The target is UPF0235 protein COU98_01365, from Bacteria candidate phyla.

Target sequence: MRIFVTAKPDAKQEKIERIDENHFIVWVKEPPIKGKANQAIIKALADFFNLPKSAIQIISGFTSKQKTVEIKCFKMENK

Starting antibody Fv, with heavy (HC) and light (LC) chains each numbered sequentially: VH: QVQLQQSGAEVKKPGESLKISCEASGYDFADYSIGWVRQMPGKGLEWMGIIRLAIDKIRYSPPFQGQVTITADRSITTAYLEWSSLKASDTAMYYCARNKTVKNNKSENPWGQGTLVTVSS VL: DIQMTQSPDSLAVSLGERATINCESSQTVALSFVGMNFLAWYQQKPGQPPKLLISWGNKLASGVPDRFSGSGSGTSFTLTISSLQAEDVAVYYCQQDLSSPYTFGQGTRLEIK

Predicted structure:
């Protein structure tokens, strides 16, 4: 299953807000450098959905604030 | 400390304009969304719409689309709800609320104290 | 639009007893791929704004006593107060926030018997 993420790196606080549809805003404290913000986004989404980090994969927008993220179901794998 | 301070009660006549305010403090205003909720006398809660400041988007519940205008002024950290021409049926309590967010695995959802609007002929 | 229907419209419960309030949605409020329920419960006391009690059907909000609990999934949800206190006299609302407009239930008035 795929969601859209608007990333807000360098934030004062980590937080998540769900926009209508499959769109989330994710604030992380980490800078958008060397994948630090992306790793924090993955962790924040995993915690939010109560899933392991391995179930959360950024599939596009690695260097963009607008990302597509794939979420694997418990008994199904999305590629 | 997060606080949403709403403007005082209003007594208006049908056809008059009105702009009520919701002043935010204790947090970064531009990073959060403000929703508006109507409660008519003796009735339940009605979701009116939301301004999402982090992405500059506004959405209305269909009954309120074109009936009210939601705006904000970032320089004074204030959200507004505005009518161009009030009706008696606009008599209600109006709440602003910061949209629910998750921080440290806890939900946060502060509300304003409410603004009572009375529209009588 | 997703319609939210609460039952009962009102109830009276003795102090220290269990209170149960139901909420039913006209369509699922679960995000299908993770089963996460976008269902909140609010408490409103006379003359006060609403206060968030429960998020995602079962997660207590900050500062909410653990006598409050939420359960259910999909279209059917329950708010339970395990041992009613005098300060729990209020109107309770469910709200879905899966799909805009984020509709509320009609409310359930809870009183001391």
């Amino acid at each position: 299953m795929r969601i859209f993420v608007t990333a807000k790196p360098d934030a004062k606080q980590e937080k998540i807000e769900r926009i209508d549809e499959n769109h989330f805003i994710v604030w992380v404290k980490e800078p958008p450098i060397k994948g630090k913000a992306n790793q924090a986004i993955i962790k924040a989404l995993a915690d939010f959905f109560n899933l392991p980090k391995s179930a959360i994969q950024i599939i596009s927008g690695f260097t963009s604030k607008q990302k597509t993220v794939e979420i694997k179901c418990f008994k199904m794998e999305n590629k | 400390q997060v606080q949403l301070q709403q403007s005082g009660a209003e007594v208006k006549k049908p056809g008059e304009s009105l702009k009520i305010s919701c002043e935010a403090s204790g947090y970064d205003f531009a990073d959060y969304s403000i929703g508006w909720v109507r409660q008519m006398p003796g009735k339940g809660l009605e979701w009116m719409g939301i301004i999402r400041l982090a992405i500059d988007k506004i959405r209305y519940s269909p009954p309120f689309q074109g009936q009210v205008t939601i705006t904000a002024d970032r320089s004074i950290t204030t959200a507004y709800l505005e009518w161009s021409s009030l009706k008696a049926s606009d008599t209600a309590m109006y709440y602003c609320a910061r949209n629910k967010t998750v921080k440290n695995n806890k939900s946060e959802n502060p509300w304003g104290q409410g603004t009572l609007v009375t529209v009588s002929s | 639009d997703i319609q939210m229907t609460q039952s009962p419209d009102s109830l009276a419960v003795s102090l220290g007893e269990r209170a149960t309030i139901n909420c039913e949605s006209s369509q699922t409020v679960a995000l299908s791929f993770v089963g996460m329920n976008f269902l909140a419960w609010y408490q409103q006391k006379p003359g006060q704004p609403p206060k968030l009690l429960i998020s995602w059907g079962n997660k207590l909000a900050s500062g909410v006593p653990d006598r409050f609990s939420g359960s259910g999934s999909g279209t059917s949800f329950t708010l339970t107060i395990s041992s009613l206190q005098a300060e729990d006299v209020a109107v309770y609302y469910c709200q879905q926030d899966l799909s805009s407009p984020y509709t509320f239930g009609q409310g359930t008035r809870l009183e001391i018997k």

All structures and effects on binding described here are computed, and are best read as plausible estimates rather than measurements.

## Trial 1: HC R59H, LC D97Y

HC R59, in CDR-H2, grazes target D20, while LC D97, in CDR-L3, forms a backbone hydrogen bond with target R18. With both replaced, predicted binding is essentially unchanged, and the starting design remains the incumbent. The histidine makes no stable contact and the tyrosine only brushes R18. New hydrogen bonds from CDR-H1 to target W27 and Q13 may offset the losses.

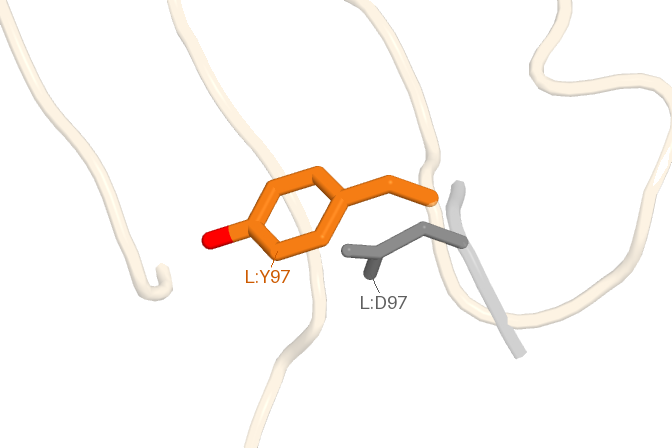
LC D97Y, with the old side chain gray and the new one orange; target residues, blue in the close-ups, are too distant to appear here. Dashes in these pictures mark polar contacts in a single prediction; the text counts only contacts that most of the models share.

## Trial 2: HC R52Y, LC L98F

HC R52 forms a salt bridge with target E17 and rests against I19, and LC L98 makes a backbone hydrogen bond to target R18. The variant ranks better and becomes the incumbent. The tyrosine keeps the I19 packing and hydrogen-bonds to that residue's backbone, while the phenylalanine retains the R18 bond and adds packing against R18 and E21. Broader aromatic contact along this target strand plausibly helps, although the two contributions cannot be separated.

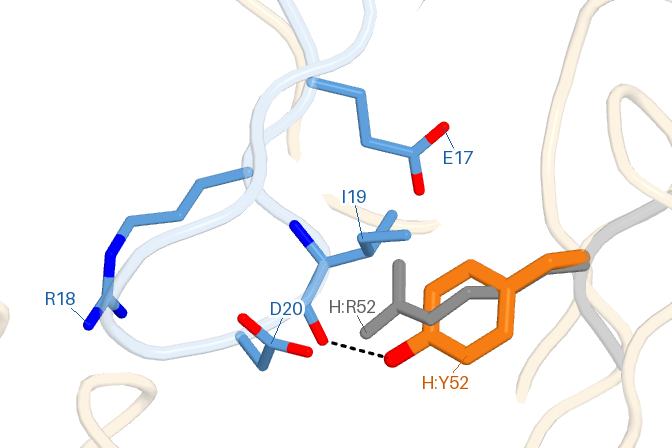
HC R52Y beside target E17, R18, I19 and D20.

## Trial 3: HC D28Q, D31T, Y32E; LC F98Q

In CDR-H1, HC D28 pairs with target K12, HC D31 contacts K15 and W27, and HC Y32 contacts Q13 and K15. LC F98 lies against target R18 and E21. Predicted affinity is lower, so the incumbent stands. The three HC positions lose nearly all target contact, and LC Q98 offers only a hydrogen bond to R18. Smaller polar side chains probably cannot supply the surface of the two lost rings.

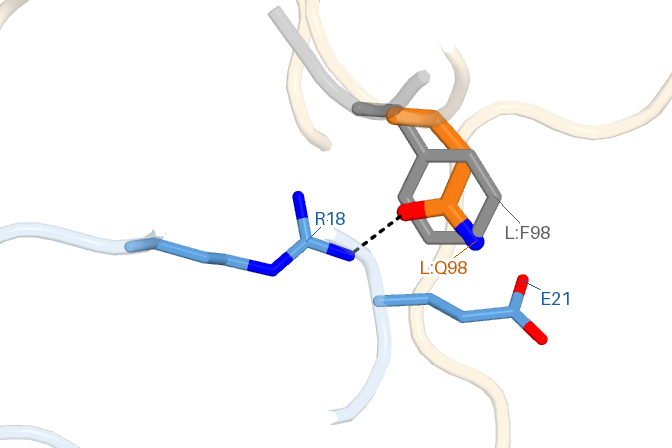
LC F98Q with target R18 and E21.

## Trial 4: HC A54Y; LC F33T, F38D, D97E

HC A54 makes a backbone hydrogen bond to target K8 and touches W27. LC F33 sits against target M1, I71 and C73, while LC F38 and D97 both engage R18. The variant ranks about level with the incumbent and is not kept. HC Y54 reaches target E17, I19 and I25, and LC D38 forms a salt bridge with R18, but LC T33 keeps only M1 of its hydrophobic partners. Gains and losses may cancel.

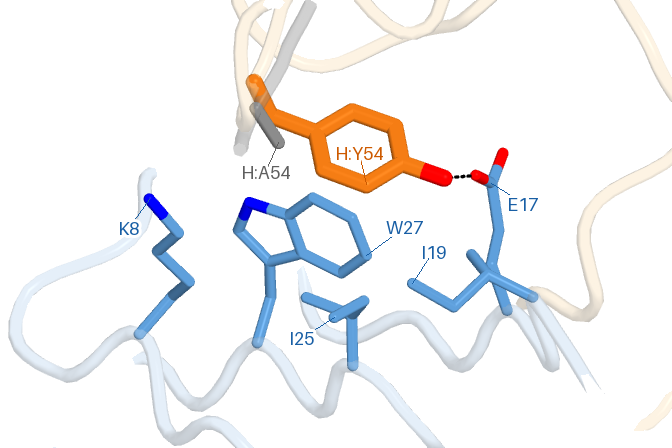
HC A54Y among target K8, E17, I19, I25 and W27.

## Trial 5: HC D28A, I55W

HC D28 supplies the salt bridge to target K12, and HC I55 nestles against target I19 and I25. This pair is expected to reduce affinity sharply and is discarded. The complex cannot be placed with confidence, so no new contacts can be assigned. Tryptophan may be too bulky for the isoleucine's site, but the lost charge could also matter.

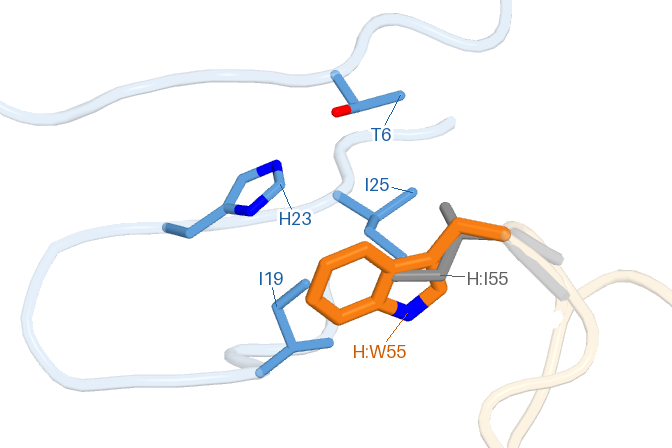
HC I55W laid onto the incumbent's pose, near target T6, I19, H23 and I25.

## Trial 6: HC V102Y, K103I, S107A; LC K59R

In CDR-H3, HC V102 lightly touches target E14 to I16 and F48, and HC K103 hydrogen-bonds to Q13. HC S107 and LC K59 have no stable target partner. Predicted binding is improved, and all four replacements enter the incumbent. HC Y102 pairs backbone to backbone with target I16 and packs against F48, HC I103 rests on Q13, and the other two remain out of contact. A firmer seat for CDR-H3 between the target's strand and helix is a likely explanation.

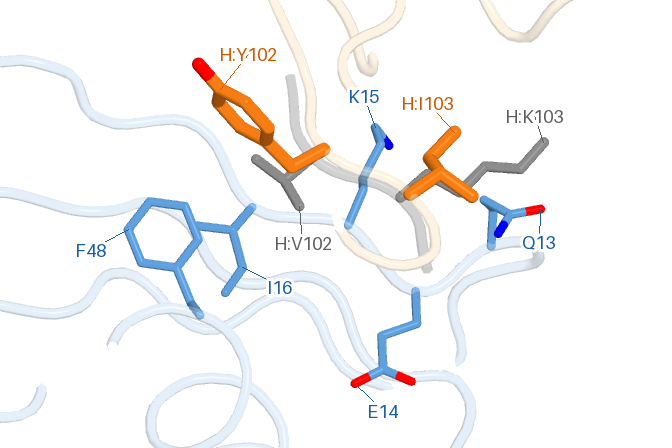
HC V102Y and K103I with target Q13, E14, K15, I16 and F48.

## Trial 7: HC A54S, N99D; LC M36K, F38V

HC A54 contacts target K8 and W27, and HC N99 hydrogen-bonds to E17. In CDR-L1, LC M36 covers target F48 and F49, and LC F38 meets R18. Predicted affinity hardly moves, and the incumbent is retained. The serine and valine preserve the old contacts, and the lysine still reaches F49. HC D99 puts a negative charge near target E17, yet the combination tolerates it, perhaps helped by new LC packing on target I3 and R18.

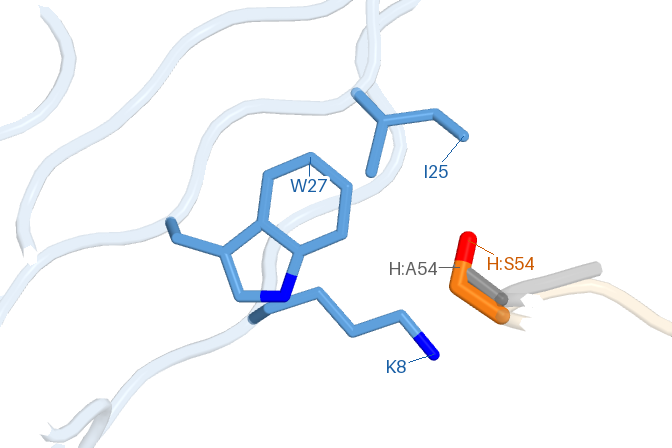
HC A54S near target K8, I25 and W27.

## Trial 8: LC F38A, Y102W

LC F38 leans on target R18, and LC Y102, in CDR-L3, hydrogen-bonds to the backbone of target I19. The resulting design is predicted to bind more tightly and becomes the incumbent. Direct contacts do not explain this, since the alanine scarcely reaches R18 and the tryptophan has no steady partner. The interface may instead settle differently, as LC L31 now meets R18, LC F33 meets target I3, and HC R59 bonds to the I19 backbone.

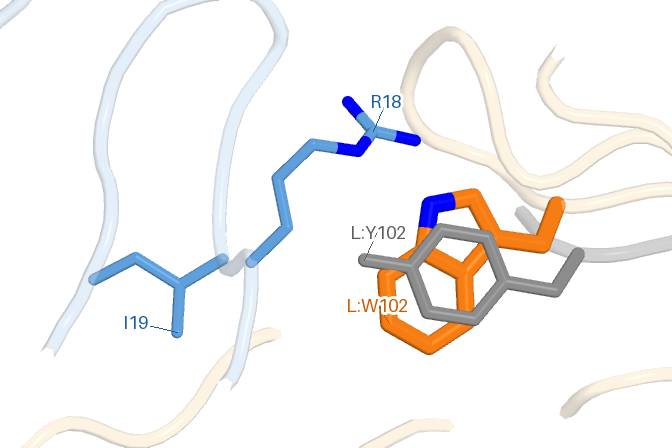
LC Y102W near target R18 and I19.

## Trial 9: HC D31F, LC A38R

HC D31 forms a salt bridge with target K15 and packs against W27, while LC A38 just reaches target R18. The variant ranks far worse and is dropped. The phenylalanine contacts target Q13, K15 and W27 but cannot pair charges, and the arginine brings a positive charge close to R18. CDR-H3 also loses its hydrogen bonds to the backbone of target I16 and D47. Repulsion and a disturbed loop could both contribute.

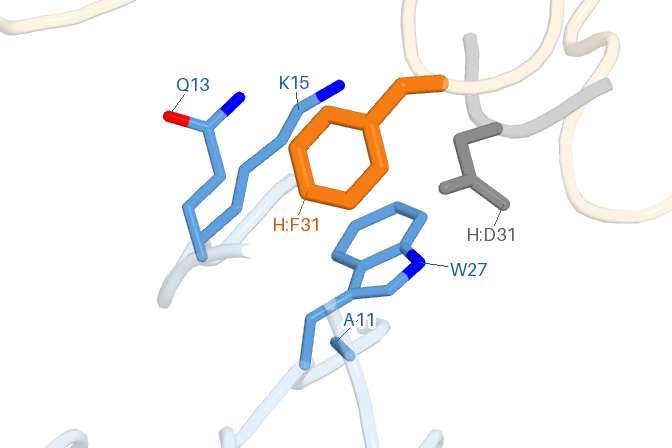
HC D31F with target A11, Q13, K15 and W27.

## Trial 10: HC Y32R, T101D; LC M36A, R59G

HC Y32 and T101 both lie against target K15. LC M36 covers target F48 and F49, and LC R59 now hydrogen-bonds to the F48 backbone. Predicted binding is greatly reduced, leaving the incumbent in place. HC R32 sets a like charge beside K15, HC D101 lies against acidic target E17, and both LC positions lose contact with the target helix. Mismatched charges and lost packing probably compound each other.

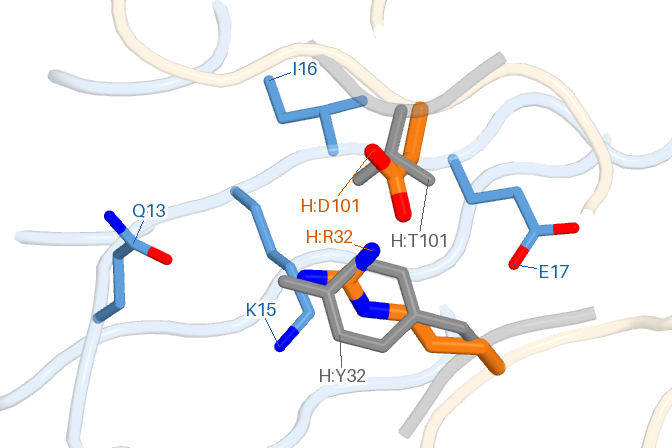
HC T101D and Y32R with target Q13, K15, I16 and E17.

## Trial 11: HC T101V, LC G35R

HC T101 rests on target K15, and LC G35 skims target M76. Predicted binding is effectively unchanged, so neither replacement is adopted. The valine packs against K15 and E17, while the arginine finds no lasting partner. Because valine resembles threonine in shape, the hydroxyl at HC 101 appears dispensable.

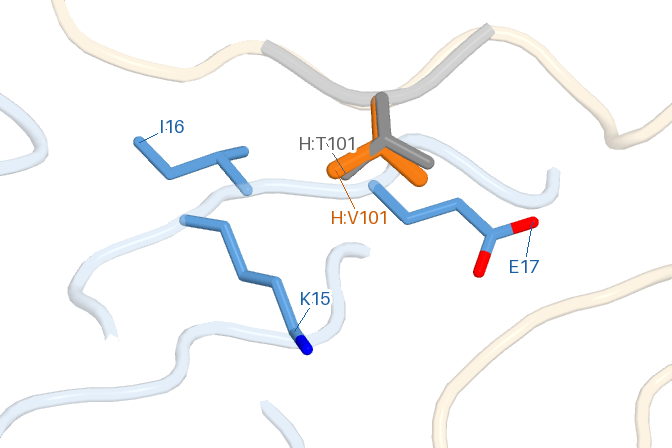
HC T101V beside target K15, I16 and E17.

## Trial 12: HC R59E, N99T, I103L; LC A38M

HC R59 hydrogen-bonds to the target I19 backbone, HC N99 bonds to E17, HC I103 packs against Q13, and LC A38 grazes R18. This variant is predicted to bind much more weakly and is set aside. The threonine keeps the E17 bond and the methionine packs on R18, but the glutamate loses contact and the leucine only skims target E14. HC D31 and T101 also loosen their hold on target K15. These scattered losses may add up.

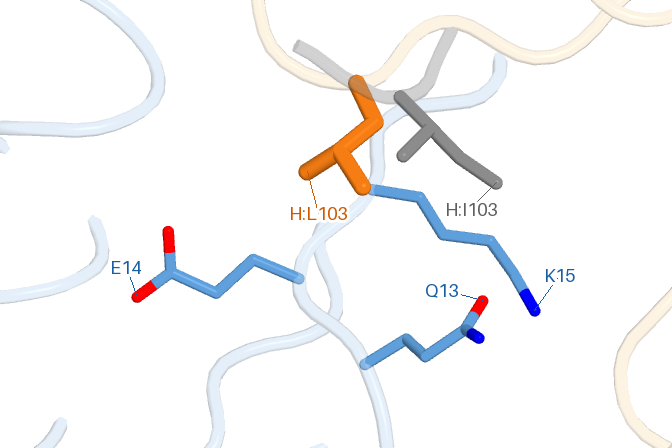
HC I103L near target Q13, E14 and K15.

## Trial 13: HC T101S, I103E

HC T101 and I103 pack against target K15 and Q13, respectively. The pair ranks worse, and the incumbent holds. The serine makes only glancing contact with K15 and I16, the glutamate hydrogen-bonds to Q13, and the salt bridge from HC D31 to K15 disappears. Both replacements remove a β-branched side chain, whose packing and stiffness may support CDR-H3.

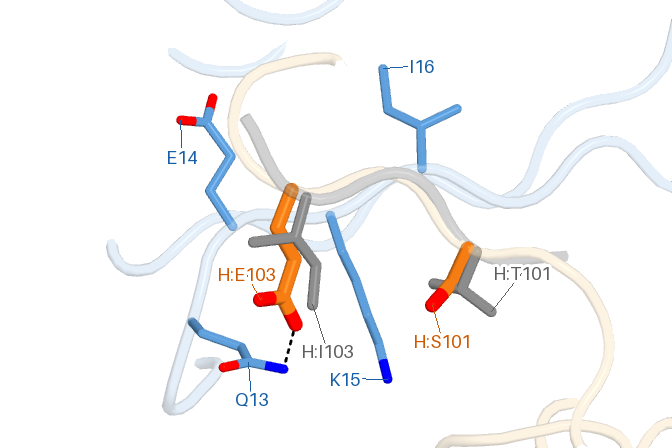
HC I103E and T101S with target Q13, E14, K15 and I16.

## Trial 14: HC D31W, Y102L

HC D31 engages target K15 and W27, while HC Y102 pairs with the I16 backbone and packs against I16 and F48. Predicted affinity is far lower, and both replacements are rejected. The tryptophan contacts target K8, K15 and W27 without a salt bridge, and the leucine keeps only F48. As in trial 9, a ring at HC 31 coincides with loss of the I16 and D47 backbone bonds, although neither trial isolates it.

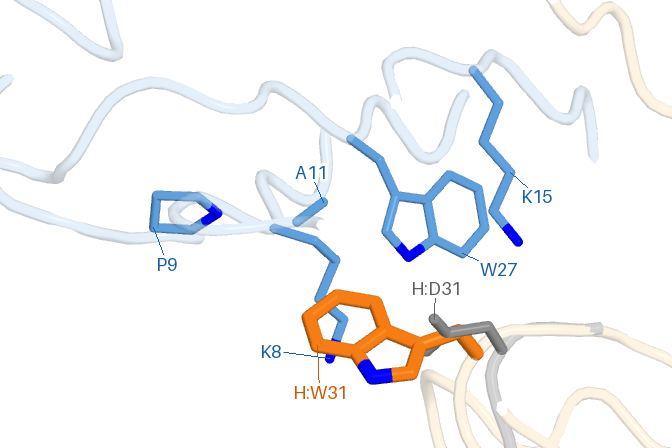
HC D31W among target K8, P9, A11, K15 and W27.

## Trial 15: HC Y52R, I103T

HC Y52 lies across target E17 and I19, and HC I103 rests on Q13. The variant ranks about the same, so the incumbent stays. The arginine restores the E17 salt bridge and bonds to the I19 backbone, while the β-branched threonine hydrogen-bonds to Q13 and the E14 backbone. Either arginine or tyrosine thus seems workable at HC 52, hinting that LC L98F mattered in trial 2.

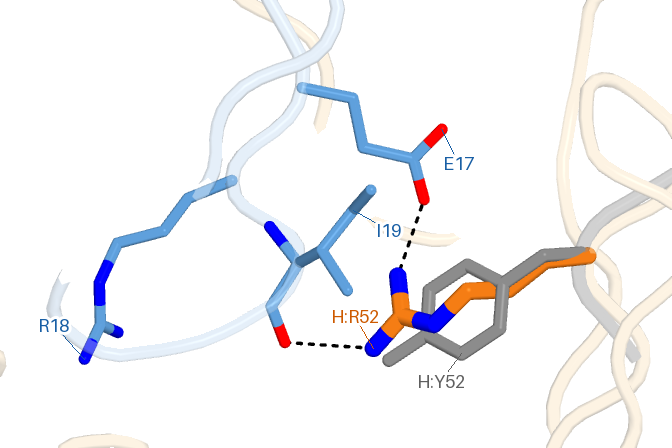
HC Y52R with target E17, R18 and I19.

## Trial 16: HC A54D, N105K

HC A54 contacts target K8 and W27, and HC N105 hydrogen-bonds to the backbone of target D47. Predicted affinity is similar, and the incumbent is kept. The aspartate preserves the K8 bond and adds packing on I25, but sits near negatively charged E17. The lysine keeps the D47 bond and gains one to target N50. HC 54 probably tolerates such variety because its hydrogen bond uses the backbone.

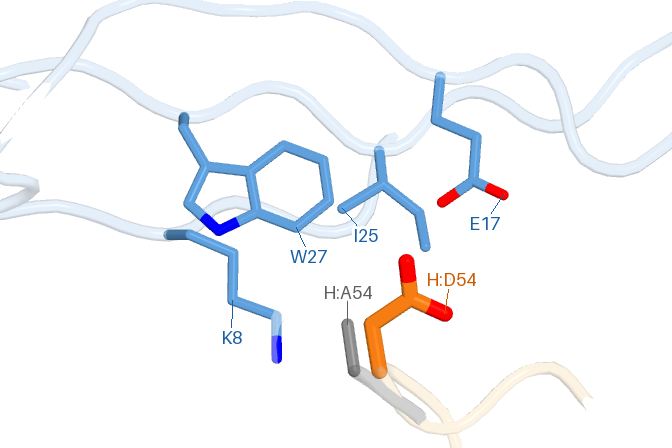
HC A54D near target K8, E17, I25 and W27.

## What the predictions favor

The best design is the incumbent from trial 8, which ranks far better than the start and has a confidently predicted interface. It carries HC R52Y, V102Y, K103I and S107A, with LC F38A, K59R, L98F and Y102W.

Its sequence is: VH: QVQLQQSGAEVKKPGESLKISCEASGYDFADYSIGWVRQMPGKGLEWMGIIYLAIDKIRYSPPFQGQVTITADRSITTAYLEWSSLKASDTAMYYCARNKTYINNKAENPWGQGTLVTVSS VL: DIQMTQSPDSLAVSLGERATINCESSQTVALSFVGMNALAWYQQKPGQPPKLLISWGNRLASGVPDRFSGSGSGTSFTLTISSLQAEDVAVYYCQQDFSSPWTFGQGTRLEIK

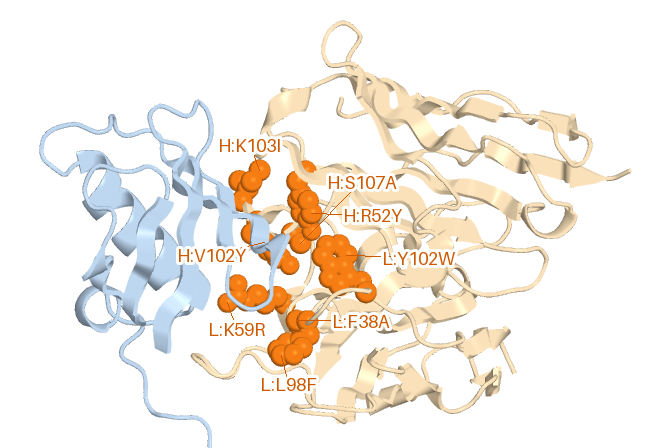
The final complex, with the target pale blue, the binder pale orange and side chains that differ from the start as orange spheres.

The predictions favor a binder that follows the target strand from K15 to I19 and covers the neighboring helix. On the HC, this means aspartate at 31 and tyrosine at 32 against target K15, hydrogen-bonding side chains at 33 and 99 for E17, tyrosine or arginine at 52 over I19, and isoleucine at 55 against I25. CDR-H3 fares best with tyrosine at HC 102, bridging target I16 and F48, flanked by β-branched residues at 101 and 103. On the LC, hydrophobic F33, V34, M36 and W56 cover the target surface around M1, I3, F48 and F49, while D97 and an aromatic residue at 98 engage R18 and E21, with alanine at 38.

Since every trial combines replacements, the cautions are inferences. The predictions disfavor large rings at HC 31 or 55, added positive charge facing target K15 or R18, long side chains at LC 38, and stripping away contacts with the helix. Extra contacts alone, as at the permissive HC 54, do not reliably raise predicted affinity.